# Tuning a nanobody against a bacterial DUF1659 protein

The nanobody covers a surface of its target, a bacterial DUF1659 domain-containing protein, where a strand leads through a loop into a helix. The strand offers backbone hydrogen bonds, while the helix presents both hydrophobic and acidic side chains.

Target sequence: MAVTKVPGNSILRLVLHVGDSGSGSPILRNRSLTNVKSAASDQDIFDVATALADLQDYPLNGVTRVDNAALIQA

Starting nanobody: EVQVVESGGGLVQPGGSLRLSCAASGFTFGSRVKLVGWYRQAPGNQHERVAIILSTGTTYYPDSVKGRFTISRDNAKNTGYLQMNSLKSEDTAVYYCATAYEENREYFILYWGQGTQVTVSS

A model of the two together, with the target as the first chain:
């Protein structure tokens, strides 16, 4: 009985700095690109994120990659 | 149904040219398609970005294709294009078009085509 990992599509998440709280802590907001191929390289994902960030005025605070997978038993 | 379909692939000799098309149906390019990208994958290789064009017209190319490939988009025809000149055997791959559609203020959705084969062979 072998358990197999089946990769799903990935999500690219832009983390934008949209302001500061009353206490001075940063206020962050996510914008996500869904349906990214799991085989996409981290460099390509980062390049897409920086390109998309160029379309708006909030500073890009970070880029997160979210990978998904199912575990199935044959 | 929402679709992206690539066309224009084929067999070409080294030094030749091809123009790939990326036709969208079920949605309009307009202002909501923020990014059109062309990617390629040869057998046994990782997925590789070959061109991006933003809704502003700004383009990005890796060094491997810079000066040889040109991406463009025609919003009126709902179509993206990749002009490939000075083709080399190393350019042999399945080429995929992807569009980043802005669904709302929080999400873009990437729509992929099924790919078109480009083979550069003497």
């Amino acid at each position: 009985m072998a358990v197999t990992k089946v990769p799903g599509n990935s999500i690219l998440r832009l983390v934008l700095h949209v302001g500061d709280s009353g206490s001075g802590s940063p206020i962050l907001r996510n914008r996500s690109l869904t349906n990214v191929k799991s085989a996409a390289s981290d460099q390509d994902i980062f390049d897409v994120a920086t390109a998309l960030a160029d379309l708006q005025d909030y500073p890009l605070n970070g880029v997160t990659r979210v990978d998904n997978a199912a575990l199935i038993q044959a | 149904e929402v679709q992206v379909v690539e066309s224009g692939g084929g067999l070409v000799q080294p030094g030749g040219s091809l123009r790939l098309s990326c036709a969208a149906s079920g949605f309009t390019f307009g202002s909501r398609v923020k990014l059109v990208g062309w990617y390629r994958q040869a057998p046994g290789n990782q997925h590789e970005r070959v061109a991006i064009i933003l809704s502003t017209g700004t383009t990005y190319y890796p060094d491997s294709v810079k000066g040889r490939f040109t991406i463009s988009r025609d919003n009126a025809k709902n179509t993206g294009y990749l002009q490939m000149n000075s083709l080399k055997s190393e350019d042999t791959a399945v080429y995929y078009c992807a569009t980043a559609y802005e669904e709302n203020r929080e999400y873009f959705i990437l729509y992929w085509g099924q790919g078109t084969q480009v083979t550069v062979s003497s």

All structures and effects on binding are computed rather than measured. Residues are numbered sequentially along each chain, not by an antibody scheme.

At the start, CDR3 runs along the target strand around Arg31 to Thr34, while CDR1 and CDR2 meet the helix around Ala51 to Leu55. Every substitution is in the nanobody, and each mutant is built on and compared with the incumbent, the best design so far.

## 1. Ile109Thr

Ile109 in CDR3 only grazes target Leu33 and Thr34. With threonine here, the mutant ranks higher and becomes the incumbent. The new hydroxyl hydrogen-bonds to target Thr34, so a small polar group probably suits this spot better than a poorly packed hydrocarbon.

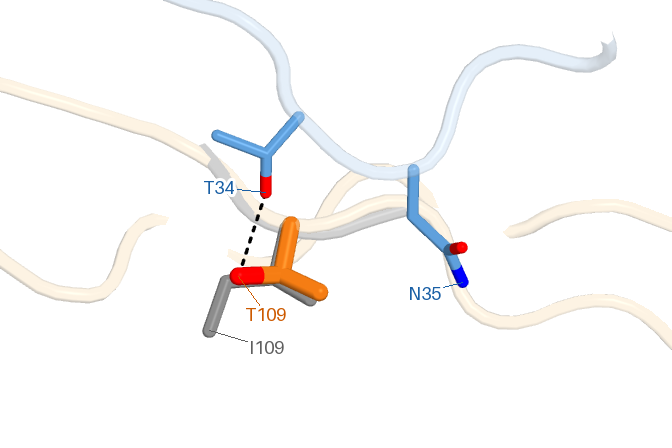
Ile109Thr beside target Thr34 and Asn35, with the old side chain in gray, the new one in orange and target residues in blue. Each close-up shows one of several predicted models, with close polar atoms joined by dashes; the text counts only contacts that most of the models share.

## 2. Tyr60Phe

Tyr60 in CDR2 rests against target Ala51 and hydrogen-bonds to Asp54. Removing its hydroxyl leaves the rank about the same, and the incumbent stays. Phenylalanine keeps the Ala51 contact without the hydrogen bond, which therefore seems to contribute little.

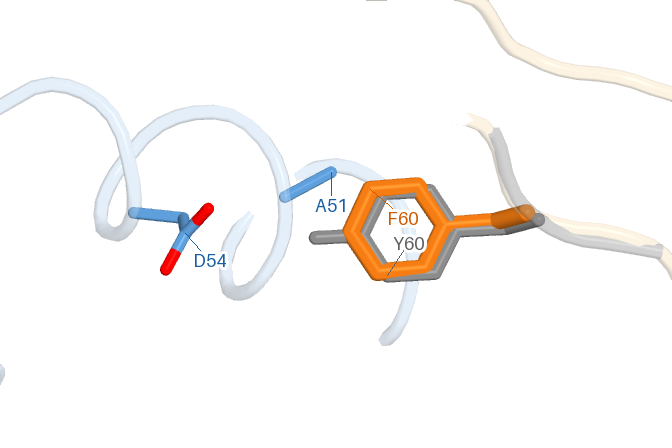
Tyr60Phe with target Ala51 and Asp54.

## 3. Leu54Trp and Asn104Asp

Leu54 in CDR2 lies against target Ala51 and Leu55, while Asn104 in CDR3 hydrogen-bonds through its backbone to target Arg31. The double mutant ranks far lower and is dropped.

Asp104 keeps that backbone bond. Trp54 meets target Val48, Ala51 and Leu52 but leaves Leu55. Elsewhere, binder Tyr60 loses its bond to target Asp54, and binder Phe108 parts from target Leu52. The bulky indole may disturb how the nanobody sits on the helix, though the two substitutions cannot be judged separately.

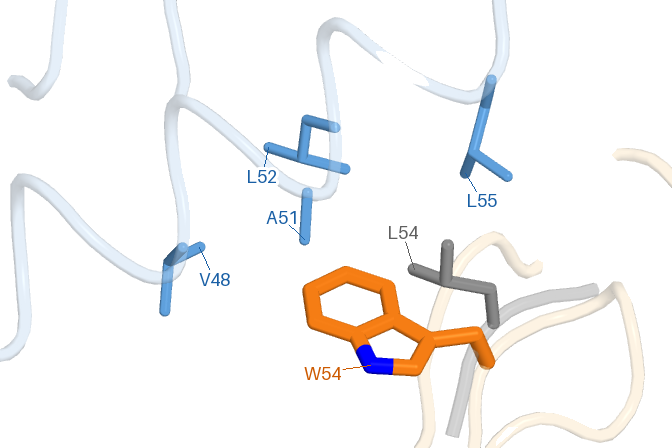
Leu54Trp with target Val48, Ala51, Leu52 and Leu55.

## 4. Tyr107Arg

Tyr107 in CDR3 leans on target Ser32. The arginine mutant ranks about level with the incumbent and is not kept. Its side chain contacts target Thr34 instead, apparently an even trade.

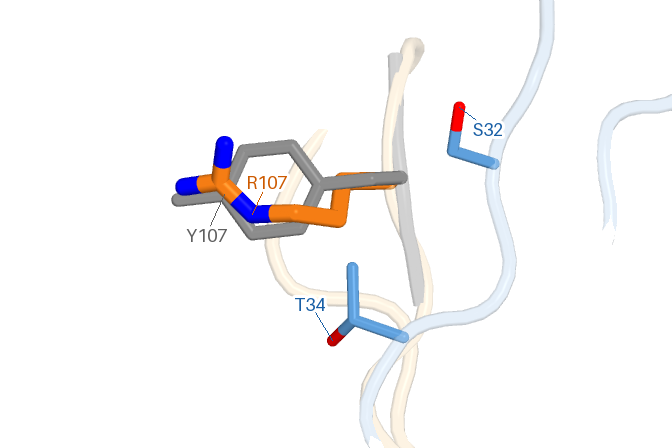
Tyr107Arg with target Ser32 and Thr34.

## 5. Leu54Phe

A phenyl ring replaces the leucine that touches target Ala51 and Leu55. This mutant ranks lower, so leucine stays. Phe54 reaches the same residues, but binder Tyr60 loses its bond to target Asp54. Since Tyr60Phe gives up that bond without penalty, the likelier problem is the fit of a rigid ring against the helix.

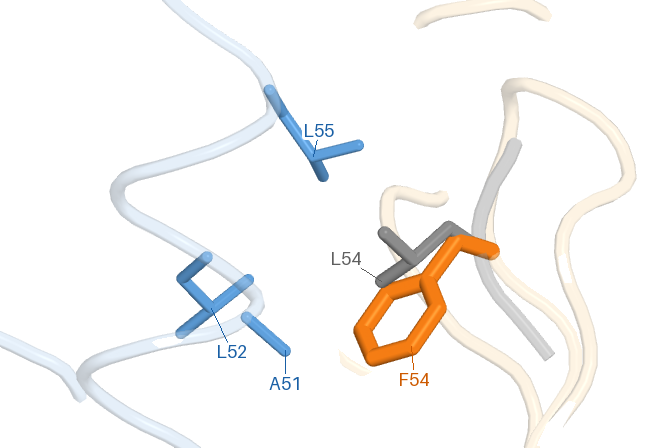
Leu54Phe with target Ala51, Leu52 and Leu55.

## 6. Glu106Asp

Glu106 in CDR3 pairs backbone to backbone with target Ser32. Shortening it to aspartate makes no real difference to the rank, and glutamate remains. The pairing persists, as expected of a bond that uses no side-chain atoms.

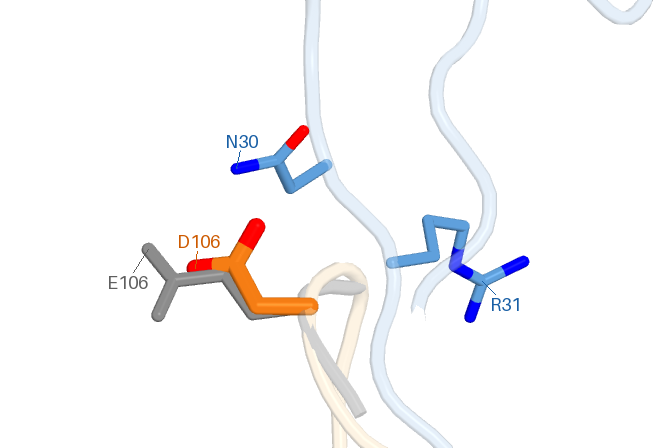
Glu106Asp with target Asn30 and Arg31.

## 7. Arg105Tyr

The backbone of Arg105 in CDR3 hydrogen-bonds to target Arg31. Tyrosine ranks much the same and is not carried forward. It keeps that bond and adds packing against target Arg29, a reminder that an extra contact need not improve a design.

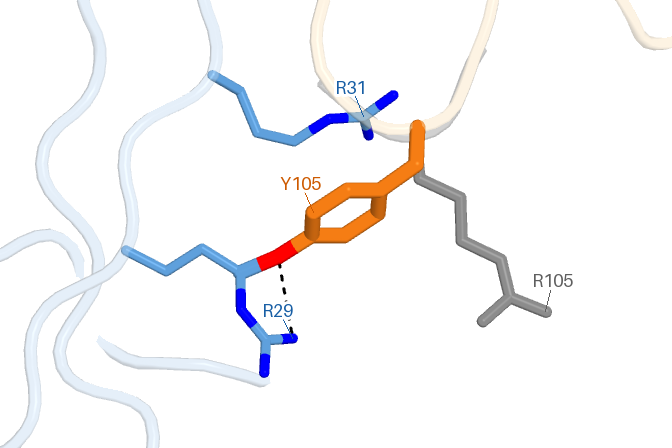
Arg105Tyr with target Arg29 and Arg31.

## 8. Tyr107Gln

Glutamine takes the place of the ring lying against target Ser32. The rank hardly moves, leaving the incumbent in place. Like arginine, Gln107 settles against target Thr34, suggesting that this position does not need an aromatic residue.

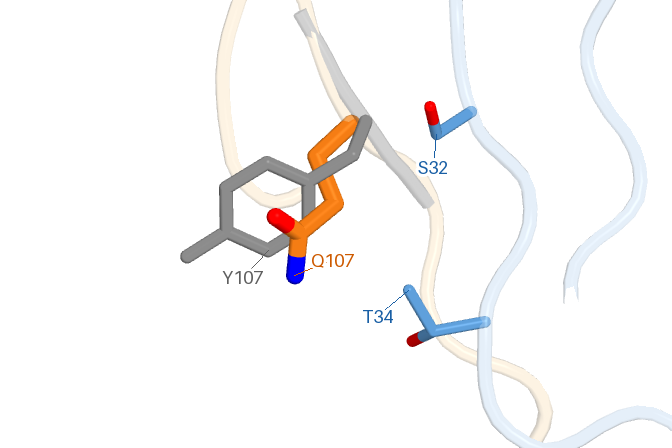
Tyr107Gln with target Ser32 and Thr34.

## 9. Tyr107His

The same tyrosine beside target Ser32 becomes a smaller, more polar ring. The mutant ranks alongside the incumbent without replacing it. His107 touches target Ser32 and Thr34 and hydrogen-bonds to the latter, while binder Asn104 loses its backbone bond to target Arg31. These changes may cancel, or both may matter little.

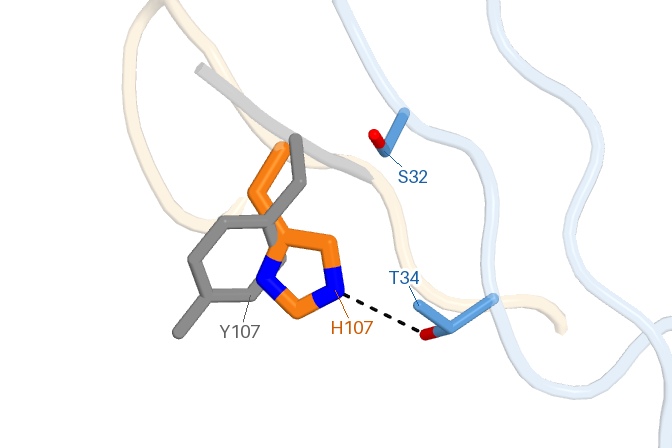
Tyr107His with target Ser32 and Thr34.

## 10. Ser55Trp and Phe108Gly

Ser55 in CDR2 scarcely reaches target Leu55. Phe108 in CDR3 sits against target Arg31, Leu33 and Leu52, and its backbone pairs with Ser32 and Thr34. Together the substitutions leave the rank essentially unchanged, and neither is kept.

Gly108 preserves the backbone bonds but has no side chain to pack. Trp55 now covers target Leu55, binder Ala100 meets target Leu33, and binder Asn104 loses its bond to target Arg31. The new packing may offset the missing ring, but neither substitution is tested alone.

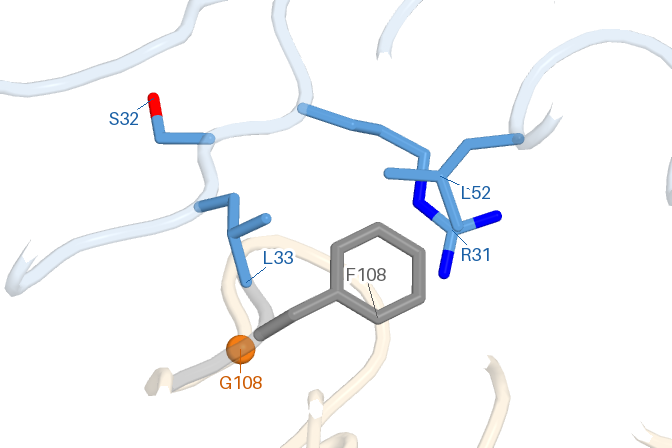
Phe108Gly with target Arg31, Ser32, Leu33 and Leu52.

## 11. Phe108Trp

Phe108 bridges the target's strand, at Arg31 and Leu33, and its helix, at Leu52. Tryptophan ranks higher, giving a new incumbent. It retains those contacts and the backbone bonds, and also packs against target Leu14 and Ser32. The larger ring probably fills this largely hydrophobic space more completely.

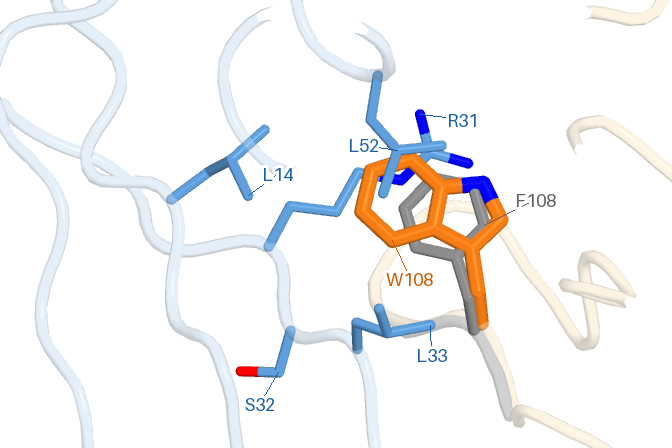
Phe108Trp with target Leu14, Arg31, Ser32, Leu33 and Leu52.

## 12. Leu54Phe

With Trp108 now present, phenylalanine again replaces the leucine on target Ala51 and Leu55. The result ranks lower and is discarded. Phe54 keeps both neighbors, but binder Arg49 and Ile52 lose their packing on target Asp47 and Val48, respectively, and Tyr60 loses its bond to target Asp54. The ring again seems to unsettle the fit along the helix.

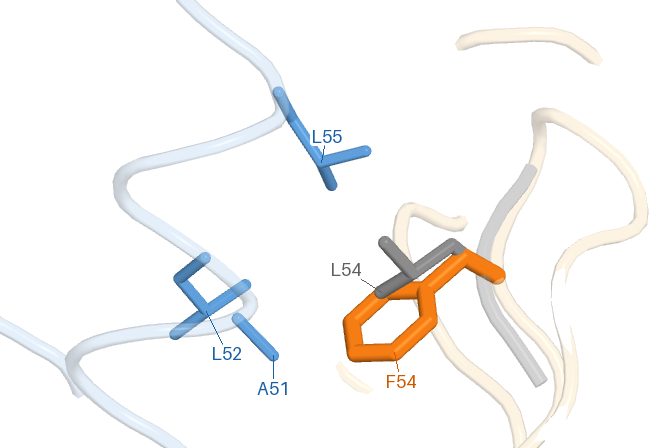
Leu54Phe with target Ala51, Leu52 and Leu55.

## 13. Tyr107Asn

A short amide replaces the tyrosine resting on target Ser32. The rank holds about steady, so tyrosine stays. Asn107 only brushes Ser32, which suggests that packing from this position counts for little.

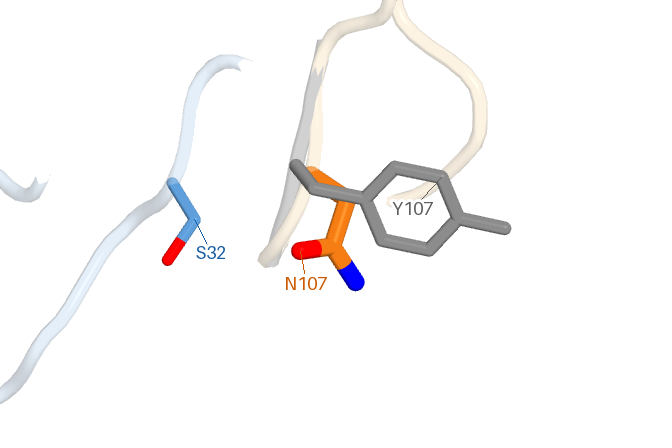
Tyr107Asn with target Ser32.

## 14. Leu110Met

Leu110 in CDR3 contacts target Leu33, Asn35 and Val36, and its backbone bonds to Thr34 and Asn35. Methionine ranks about equally and is not adopted. It loses the Val36 contact but keeps the rest, so either hydrophobic side chain appears adequate.

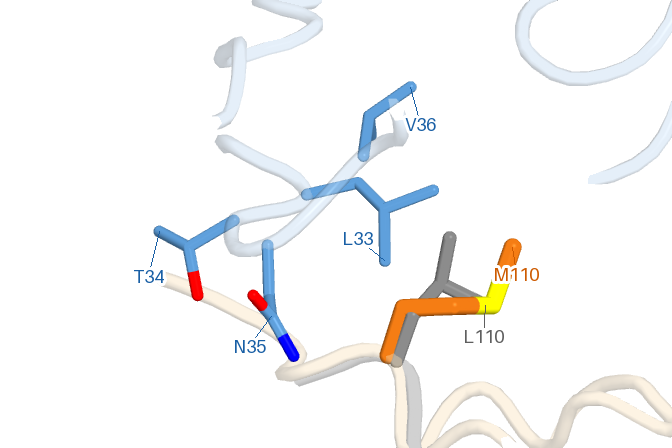
Leu110Met with target Leu33, Thr34, Asn35 and Val36.

## 15. Leu54Met and Leu110Met

Methionine replaces both Leu54, on target Ala51 and Leu55, and Leu110, on target Leu33, Asn35 and Val36. The pair ranks higher, and both substitutions enter the incumbent.

Met110 behaves as before, while Met54 adds target Leu52 to the old contacts. Binder Leu35, Arg49 and Ile52 lose packing on target Leu52, Asp47 and Val48, respectively. Because Leu110Met alone is neutral, the gain probably comes from Met54, by itself or together with Met110. Its flexible, unbranched chain may follow the helix surface in a way that rings cannot.

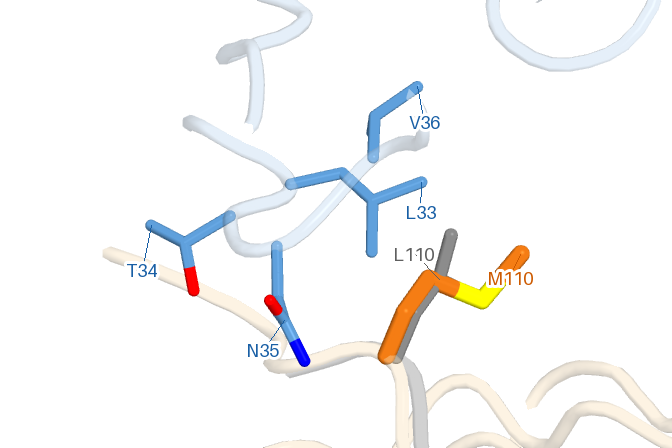
Leu110Met with target Leu33, Thr34, Asn35 and Val36.

## 16. Tyr60Phe and Thr109Tyr

In this incumbent, Tyr60 touches target Ala51 without bonding to Asp54, and Thr109 hydrogen-bonds to target Thr34. Changing both yields a similar rank, and neither substitution is retained. Phe60 stays on Ala51, while Tyr109 packs against and hydrogen-bonds to target Asn35, perhaps exchanging one useful polar partner for another.

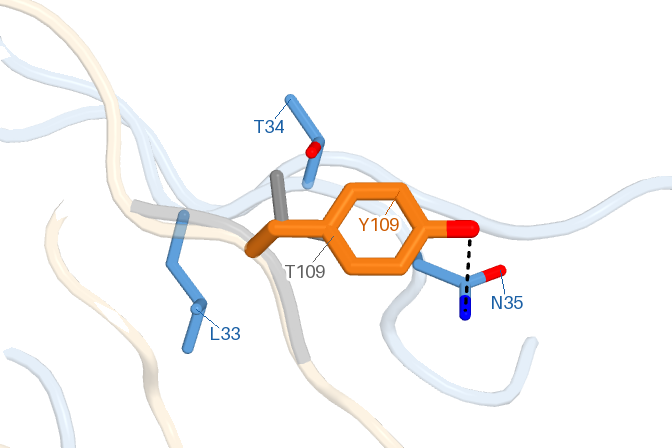
Thr109Tyr with target Leu33, Thr34 and Asn35.

## 17. Tyr60Lys

Lysine replaces the ring on target Ala51, putting a positive charge near the acidic helix. The mutant ranks neither clearly higher nor lower, and the incumbent stands. Lys60 merely skims target Asp47, Thr50, Ala51 and Asp54 and forms no salt bridge. Even the ring at this position seems dispensable.

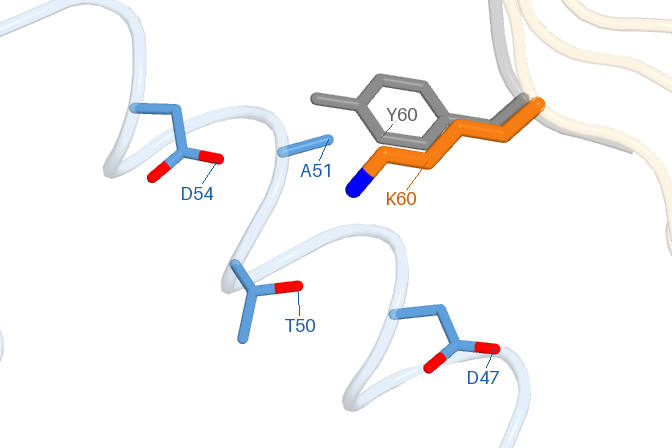
Tyr60Lys with target Asp47, Thr50, Ala51 and Asp54.

## What this target wants from a binder

The best design is mutant 15, carrying Leu54Met, Phe108Trp, Ile109Thr and Leu110Met. It ranks far higher than the starting nanobody, and its interface is predicted with confidence.

Final nanobody: EVQVVESGGGLVQPGGSLRLSCAASGFTFGSRVKLVGWYRQAPGNQHERVAIIMSTGTTYYPDSVKGRFTISRDNAKNTGYLQMNSLKSEDTAVYYCATAYEENREYWTMYWGQGTQVTVSS

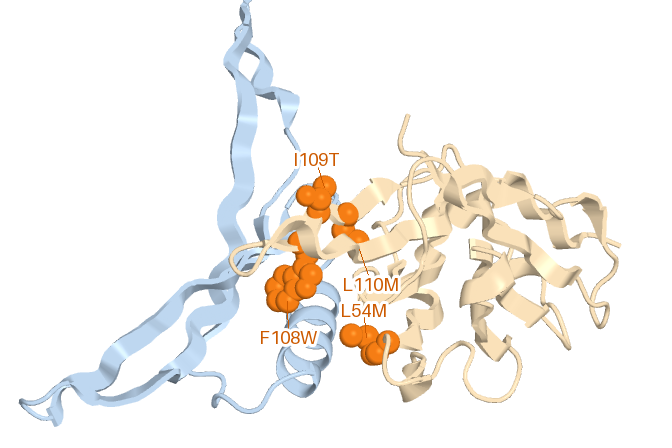
The final complex, with the target in pale blue, the nanobody in pale orange and the side chains that differ from the start as orange spheres.

Along the strand, the predictions favor a CDR3 whose backbone at positions 106, 108 and 110 pairs with target Ser32 and Thr34. They prefer a large aromatic at 108, reaching target Leu14, Leu33 and Leu52, and a hydrogen-bonding side chain at 109. Leucine or methionine serves at 110. Against the helix, they favor a flexible aliphatic residue at 54, with methionine touching target Ala51, Leu52 and Leu55.

Around this core, the model places salt bridges from binder Glu102 to target Arg31 and from binder Arg49 to target Asp44 and Asp47, while framework His47 and Trp112 hold the target's loop. No mutant tests these residues, so their importance is uncertain.

Binder positions 60, 105, 106 and 107 tolerate the substitutions tried but offer no predicted gain. The main thing to avoid is an aromatic ring at 54: the predictions reward added bulk between strand and helix, but favor a slender side chain at this spot on the helix.